Engineer: The target is a PH domain-containing protein from Actinomycetes: MAKNGPVYDRREQYDQIVSGLLDGERVIAVYDAIGAGTGFIGITDLRVIIQDKSFIGKKVALVSVPYSKISSVAVVSNKSFGGSFFSTSSIAVTAGTHVHEIEFRGSDKAHHVHNVVLWHITR

The starting design is an antibody Fv, numbered sequentially along each chain: VH: EVQLQQSGADLVKPGASVKLSCTASGFTSTIYYIHWVKQRPEQGLEWIGRIVPQKGETKYDPKFQGKATITTDTSSNTAYLQLSSLTSEDTAVYYCASHTIFSWFSLDYWGQGTSVTVSS VL: DIQMTQSPASLSASVGETVTITCRASGNIDNILAWYQQKQGKSPQLLVYSADLLADGVPSRFSGSGSGTQYSLKINSLQPEDFGSYYCQHMHNGRATFGGGTKLEIK

The two are predicted to dock like this:
């Protein structure tokens, strides 16, 4: 197996993902999300884990989406006001009837998540 | 695992060009970037540039614009670094290193390095 | 572009001592920082991912820390095999930027 070099934005989010890993499961990234609805995303060698904050009230959920249940992954780039540069980028992960959209600061993290998911779902 | 095997040492004359190779083997489908790094004797690491092998897209440090050209041959899993108009300042060890989808921001796999000596 | 300033450039210490190497970024790098060890005549080897996550097989006497623009590599209970050069590295949009390096010499 390739070496695993995990990356994270916030330590508490990383620790929360690590605490729930399956036996032998390895974290690839834990990224903070911007905007409403999603708190953060974890990507592992088995699944995508999304903190869903869209519930009414103060409820949040950690949603696990195995790669085998992902039908598509898309990158959506958000142009900055008046320019040709992107200020944010999003991914959209489709699993069943649900579309999970996660917005990142800059394009680098979205690019990373897109490539990890794409690699797994094309295998 | 990924292994990166580099071409052998070169002794070259000023003004000439040299083309170094870096061949990837093992779990190569995970490689996203191949980077080239220069290290002069008793000096630090200098990033030259990188290529996305699947796309052929390159990016260079401005110091190496016009000096370095990075290409790939995807059929052989090989990346190349061509250095032109060689001077004594180009005498260095040149490393290739890989960046995979599992290790997006760090260089986990390094070639053994290729020594280039430019002498008159 | 982000610049990485590493200090000290060289450092001498005795076996058993604790040493700290620092790396300062010209702007916030959000823990996207790696540390490498390079022994003489060898390729660099990764020690630390993401500022504070040890690579597999790296002894626990190594630790990384920091946030924002200030980062450190600490080596507790220095061993003879720790002699060599150390580099920090940031990556942004496929561009790697290295610190100037620290040569660690054992007294």
């Amino acid at each position: 197996m390739a070496k695993n070099g995990p990356v994270y934005d916030r330590r508490e989010q990383y620790d929360q993902i690590v605490s729930g890993l399956l036996d032998g499961e390895r974290v690839i990234a834990v990224y903070d999300a911007i905007g409403a609805g999603t708190g953060f995303i974890g990507i592992t060698d088995l699944r995508v884990i999304i903190q869903d904050k869209s519930f009414i009230g103060k409820k949040v959920a950690l949603v696990s989406v195995p790669y085998s249940k992902i039908s598509s992954v898309a990158v959506v780039s958000n142009k900055s006001f008046g320019g040709s540069f992107f200020s944010t980028s999003s991914i959209a992960v489709t699993a069943g009837t649900h579309v999970h959209e996660i917005e990142f600061r800059g394009s680098d993290k979205a690019h990373h998540v897109h490539n990890v998911v794409l690699w797994h779902i094309t295998r | 695992e990924v292994q990166l095997q580099q071409s052998g040492a070169d002794l070259v004359k000023p003004g000439a060009s040299v083309k170094l190779s870096c061949t990837a083997s093992g779990f190569t489908s995970t490689i996203y970037y191949i980077h080239w790094v220069k290290q002069r004797p008793e000096q630090g690491l200098e990033w030259i540039g990188r290529i996305v092998p699947q796309k052929g897209e390159t990016k260079y440090d401005p110091k190496f614009q016009g000096k370095a050209t990075i290409t790939t041959d995807t059929s052989s899993n090989t990346a190349y670094l061509q250095l032109s108009s060689l001077t004594s300042e180009d005498t260095a060890v040149y490393y290739c290193a890989s960046h995979t989808i599992f290790s997006w921001f760090s260089l986990d796999y390094w070639g053994q390095g290729t020594s280039v000596t430019v002498s008159s | 572009d982000i610049q990485m300033t590493q200090s000290p450039a060289s450092l001498s210490a005795s076996v058993g001592e604790t040493v700290t190497i620092t790396c300062r970024a010209s702007g916030n790098i959000d823990n996207i920082l790696a540390w490498y060890q390079q022994k003489q005549g060898k390729s660099p080897q990764l020690l630390v991912y993401s500022a504070d996550l040890l690579a597999d097989g790296v002894p626990s006497r190594f630790s990384g820390s920091g946030s924002g623009t200030q980062y450190s590599l600490k080596i507790n209970s220095l061993q003879p095999e720790d002699f060599g050069s150390y580099y920090c590295q940031h990556m942004h949009n496929g561009r790697a930027t290295f610190g100037g390096g620290t040569k660690l010499e054992i007294k």

How does it sit?

Analyst: The structures and binding changes here all come from computation, with no measurement to confirm them. The heavy-chain CDRs lie along the target helix running from Ser107 to His120, while light-chain CDR-L2 meets the target's N-terminal stretch around Pro6 and Tyr8.

Engineer: The first step combines heavy-chain Tyr32Ser and Phe102Leu with light-chain Asp30Tyr. Is predicted binding tighter or looser?

Analyst: Much looser, with no reliable pose. Heavy-chain Tyr32 originally hydrogen-bonds to target His111, and Phe102 nestles against target Ala2, Ile28, Trp119 and His120. Smaller side chains may leave gaps there. Light-chain Asp30 only grazes the target, but the swaps cannot be judged separately.

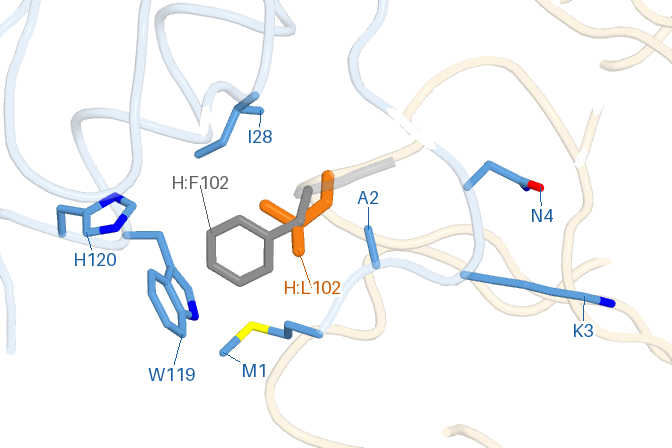
Heavy-chain Phe102Leu near target Ile28, Trp119 and His120, with the old side chain gray, the new one orange and target residues blue. Only one of the repeated predictions is pictured each time, with dashes for its possible hydrogen bonds; some don't hold up in repeat predictions, and the text doesn't count them.

Engineer: Do heavy-chain Phe27Tyr and Trp104Thr with light-chain Tyr49Asp impair binding?

Analyst: Yes, severely, by prediction, and the pose becomes uncertain. Heavy-chain Phe27 normally touches target Trp119, and Trp104 covers target His111, His112 and Asn115. Light-chain Tyr49, in the framework, rests on target Asn4 through Pro6. Threonine and aspartate probably cannot replace those broad rings.

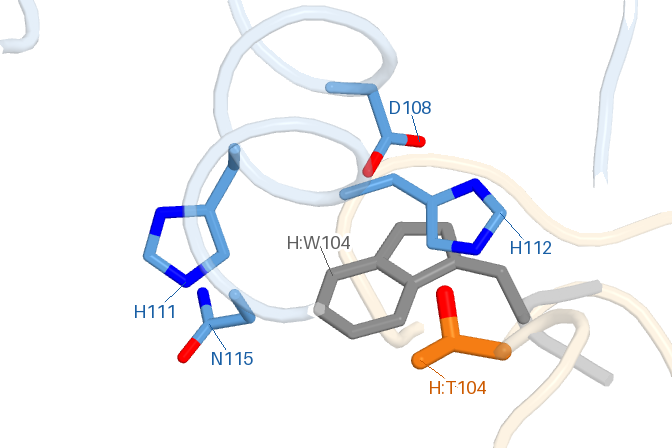
Heavy-chain Trp104Thr laid onto the earlier pose, beside target His111, His112 and Asn115.

Engineer: Does a variant with heavy-chain Phe27Trp and Phe105Val plus light-chain Asn31Leu lose affinity?

Analyst: It is predicted to lose a great deal, and no dependable pose emerges. Valine has less reach than heavy-chain Phe105, which spans target Val7 and Asp108. Tryptophan might also crowd target Trp119, and leucine removes a polar group near target Tyr8.

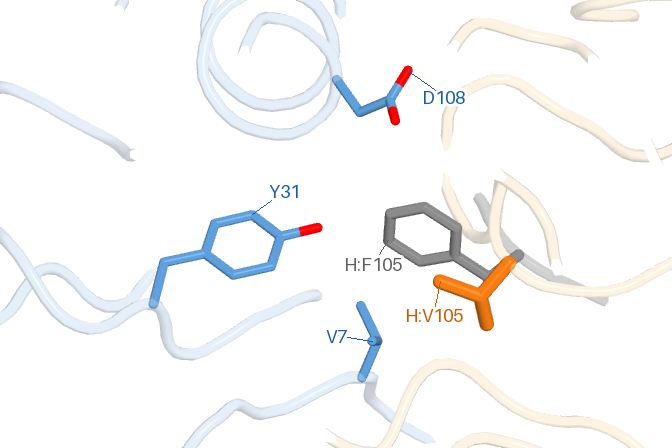
Heavy-chain Phe105Val near target Val7, Tyr31 and Asp108.

Engineer: Should I expect heavy-chain Trp104Phe, Phe105Ser and Asp108Ala to leave binding intact or change it?

Analyst: Expect a large change for the worse, without a settled pose. The binder's own Asp108 makes no lasting target contact, so I suspect the shrinking of two neighboring CDR-H3 aromatics that lie against the helix.

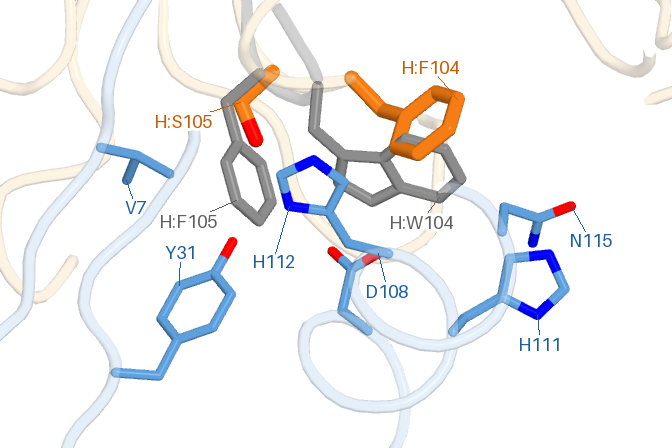
Heavy-chain Trp104Phe and Phe105Ser laid onto the earlier pose, near target Val7, Asp108, His111 and His112.

Engineer: Do heavy-chain Lys55His and Phe105Ala with light-chain Ser50Ile bind more tightly or more loosely?

Analyst: Far more loosely in the model, which cannot place the complex with confidence. Heavy-chain Lys55 has no regular target partner. However, alanine removes the Phe105 ring, and isoleucine lacks the hydroxyl that light-chain Ser50 offers the backbone of target Pro6. Either could matter.

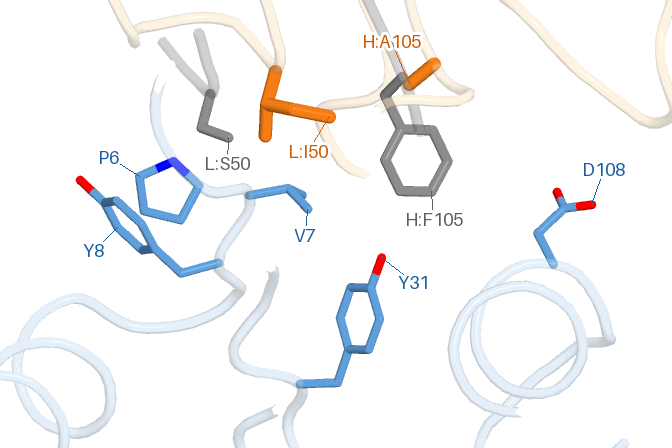
Heavy-chain Phe105Ala and light-chain Ser50Ile near target Pro6, Val7 and Asp108.

Engineer: Is binding impaired by heavy-chain Tyr32Phe and Ile101Arg with light-chain Leu53Tyr?

Analyst: Yes, the predicted damage is large and the pose unresolved. Heavy-chain Ile101 sits against target Val116 and Trp119, a greasy patch that probably suits a charge poorly. Phenylalanine also drops the hydroxyl of heavy-chain Tyr32, and tyrosine adds bulk where light-chain Leu53 meets target Pro6 and Tyr8.

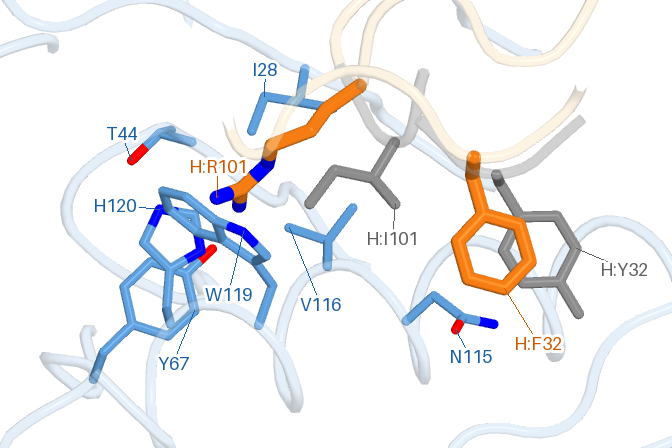
Heavy-chain Ile101Arg and Tyr32Phe laid onto the earlier pose, near target Asn115, Val116 and Trp119.

Engineer: Does light-chain Asn93Asp alone lose affinity?

Analyst: No, it gains predicted affinity and becomes the working design. This CDR-L3 residue keeps its backbone hydrogen bond to target Asp108, but now puts a like charge beside it. Light-chain Tyr49 also loses touch with target Asn4. The contacts do not explain the gain.

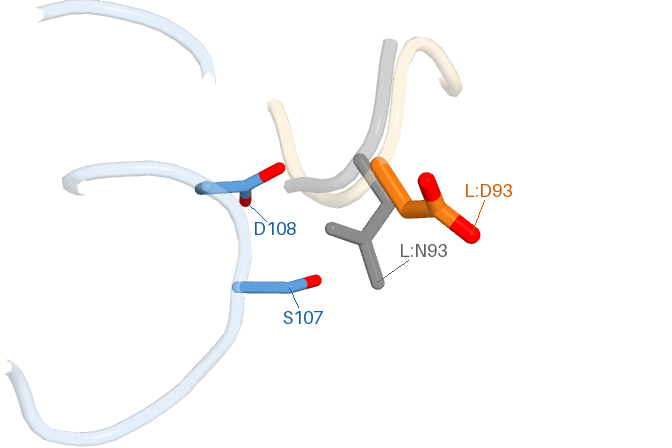
Light-chain Asn93Asp beside target Ser107 and Asp108.

Engineer: On that design, do heavy-chain Phe105His and Asp108Tyr with light-chain Leu53Val leave binding intact?

Analyst: They change it greatly for the worse in the prediction, and the pose moves. Histidine keeps target Val7 but loses target Asp108, tyrosine finds no stable partner, and valine gives up target Pro6 and Tyr8, just brushing Gly5. Heavy-chain Trp104 gains a hydrogen bond to target Asp108, but heavy-chain Ser29 and Phe102 lose theirs to target Trp119 and Gly5. Thinner packing may let the binder slide.

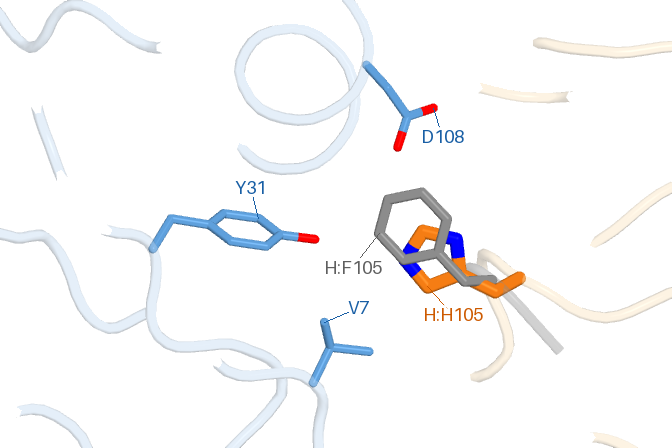
Heavy-chain Phe105His near target Val7, Tyr31 and Asp108.

Engineer: Is binding tighter or looser with heavy-chain Pro53Thr and light-chain Tyr49Arg and His92Lys?

Analyst: Tighter, as modelled, so all three join the working design. Threonine, like proline, has no steady target contact, arginine keeps target Gly5 but loses Pro6, and lysine still only skims target Asp108. Elsewhere, heavy-chain Phe105 reaches target Tyr31, and light-chain Asp30 forms a salt bridge with target Lys109 while nearing Asp9. Those gains may outweigh the contacts heavy-chain Ser29, Thr30 and Tyr32 lose with target Trp119 and His111, though no single swap can take credit.

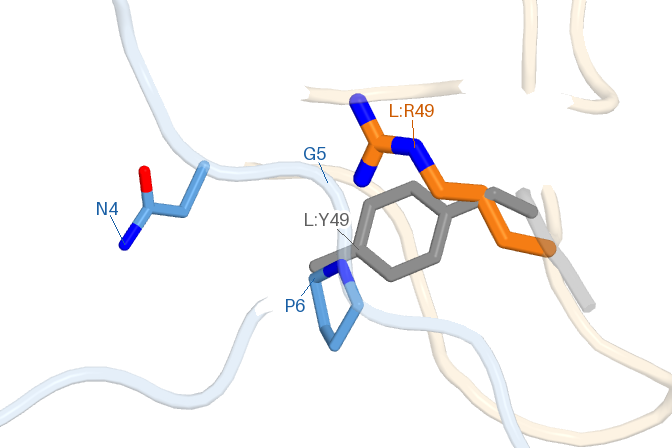
Light-chain Tyr49Arg beside target Asn4, Gly5 and Pro6.

Engineer: Do heavy-chain Ser29Asp and Phe105Leu with light-chain Leu53Lys impair binding?

Analyst: Yes, heavily, says the prediction, which offers no trustworthy pose. Heavy-chain Ser29 contacts target Trp119 through a backbone hydrogen bond, which aspartate could keep. Likelier causes are losing the ring against target Val7, Tyr31 and Asp108, or putting a charge where light-chain Leu53 fits among target Pro6, Tyr8 and Tyr14.

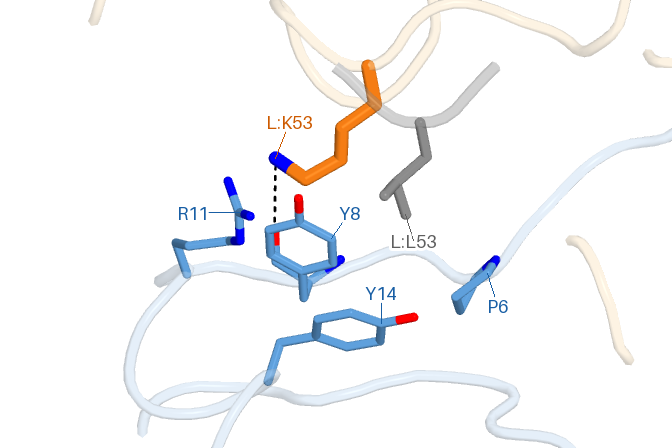
Light-chain Leu53Lys near target Pro6, Tyr8, Arg11 and Tyr14.

Engineer: Does light-chain Asp30Glu lose affinity?

Analyst: No, predicted affinity is about the same, and the working design keeps aspartate. Glutamate retains the salt bridges to target Arg105 and Lys109. It loses the one to target Arg10, but also escapes the like charge of target Asp9, while light-chain Asn31 loses its hydrogen bond to target Tyr8. These effects may roughly cancel.

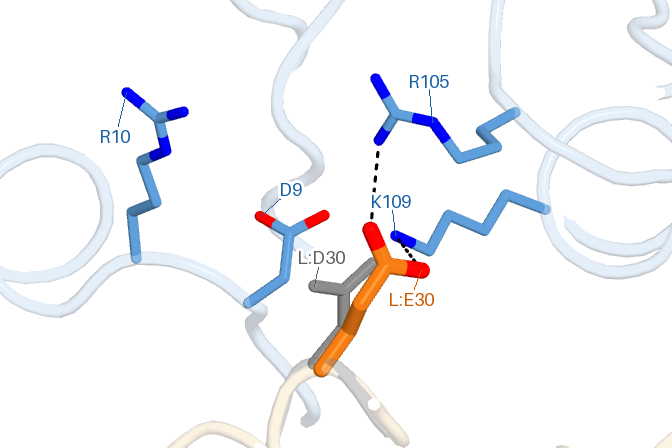
Light-chain Asp30Glu among target Asp9, Arg10, Arg105 and Lys109.

Engineer: Should I expect heavy-chain Ser29Tyr and Ile101Val with light-chain Ser50Trp to change binding?

Analyst: Expect it to get much worse, with no convincing pose. Valine trims the heavy-chain Ile101 side chain that lies against target Asn115, Val116 and Trp119. The other swaps put big rings in place of serines close to target Trp119 and Tyr8, so crowding is also plausible.

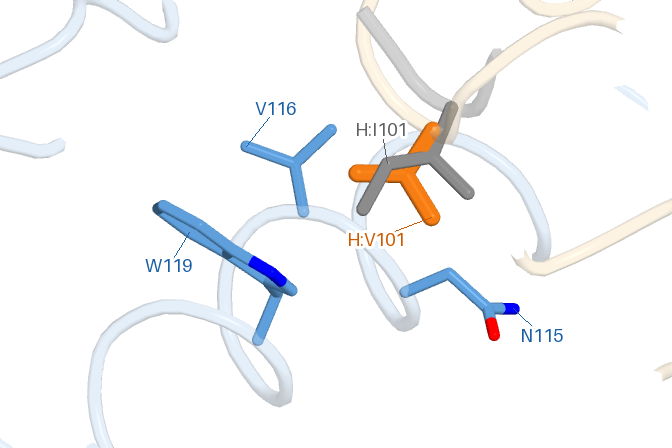
Heavy-chain Ile101Val near target Asn115, Val116 and Trp119.

Engineer: Do heavy-chain Ser29Asp and Ile31Met with light-chain Gly94Asp bind more tightly or more loosely?

Analyst: More tightly, by computation, and this becomes the working design. Heavy-chain Asp29 keeps the backbone bond to target Trp119 and adds a salt bridge with target Arg123. That may drive the gain, though the swap is not isolated, and it suggests the earlier loss with Ser29Asp came from its companions. Methionine still only grazes target Asn115, and light-chain Asp94 adds another like charge near target Asp108.

Nearby, heavy-chain Phe105 picks up target Lys109 and light-chain Arg49 reaches target Pro6. Heavy-chain Trp104 loses target Asn115, and light-chain Asp93 loses a hydrogen bond to target Ser107.

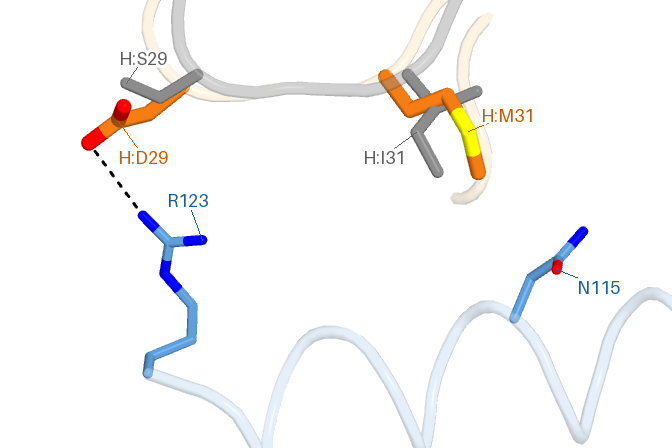
Heavy-chain Ser29Asp and Ile31Met near target Arg123 and Asn115.

Engineer: Is binding impaired by light-chain Ser50Gly?

Analyst: Yes, it is predicted to weaken, so serine stays. In the working design it sits against target Val7 and Tyr8 and hydrogen-bonds to the Tyr8 backbone. Glycine hardly reaches either, which suggests the small hydroxyl side chain helps hold this loop.

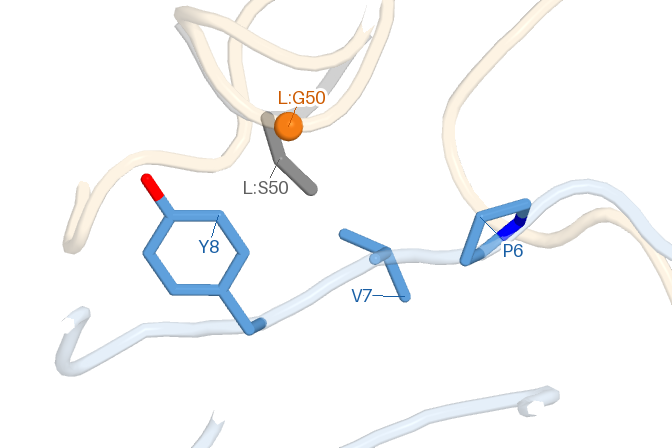
Light-chain Ser50Gly beside target Pro6, Val7 and Tyr8.

Engineer: Does light-chain Asn31Asp lose affinity?

Analyst: Yes, the predicted loss is large. Asparagine hydrogen-bonds to target Tyr8 and leans on Asp9, whereas aspartate keeps only faint contact with both. Heavy-chain Phe105 also loses target Lys109. Aspartate lacks the amide's hydrogen-bond donor, and target Asp9 probably repels it.

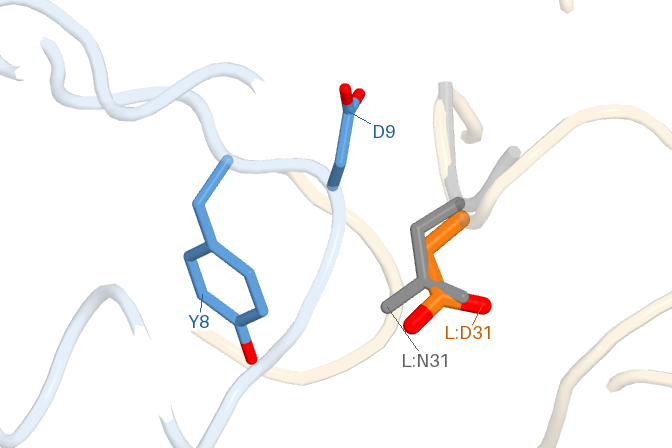
Light-chain Asn31Asp beside target Tyr8 and Asp9.

Engineer: Which design is best overall?

Analyst: The one carrying heavy-chain Ser29Asp, Ile31Met and Pro53Thr with light-chain Tyr49Arg, His92Lys, Asn93Asp and Gly94Asp. It is predicted to bind far better than the start, with a confidently modelled interface.

Its sequence is: VH: EVQLQQSGADLVKPGASVKLSCTASGFTDTMYYIHWVKQRPEQGLEWIGRIVTQKGETKYDPKFQGKATITTDTSSNTAYLQLSSLTSEDTAVYYCASHTIFSWFSLDYWGQGTSVTVSS VL: DIQMTQSPASLSASVGETVTITCRASGNIDNILAWYQQKQGKSPQLLVRSADLLADGVPSRFSGSGSGTQYSLKINSLQPEDFGSYYCQHMKDDRATFGGGTKLEIK

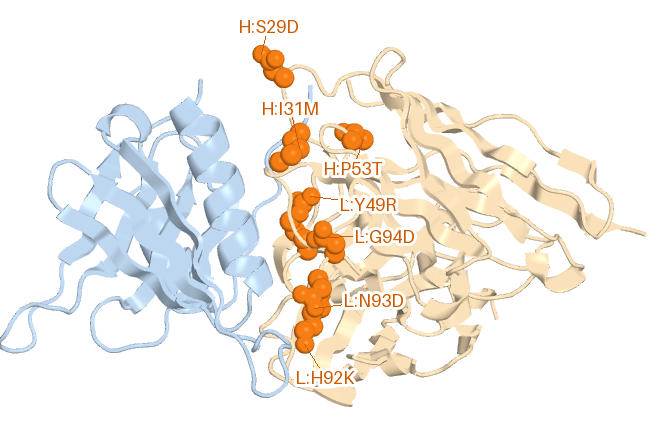
The whole final complex, with the target pale blue, the binder pale orange and side chains that differ from the start as orange spheres.

Engineer: What does this target want from a binder?

Analyst: The predictions favor a hydrophobic CDR-H3 along the helix, with heavy-chain Ile101 against target Val116 and Trp119, and aromatics at heavy-chain 102, 104 and 105. On the target's N-terminal stretch they favor light-chain Leu53, a small hydroxyl at light-chain 50, and a neutral amide at light-chain 31. Around the edge, acids pair with basic residues: heavy-chain Asp29 with target Arg123, light-chain Asp52 with target Arg11, and either acid at light-chain 30 with target Arg105 and Lys109.

They argue against shrinking or charging the hydrophobic contacts, although that evidence comes from combined swaps. Single swaps warn against glycine at light-chain 50 and aspartate at light-chain 31. Charge alone is an unreliable guide, since the same asparagine-to-aspartate swap is favored at light-chain 93, also beside a target aspartate.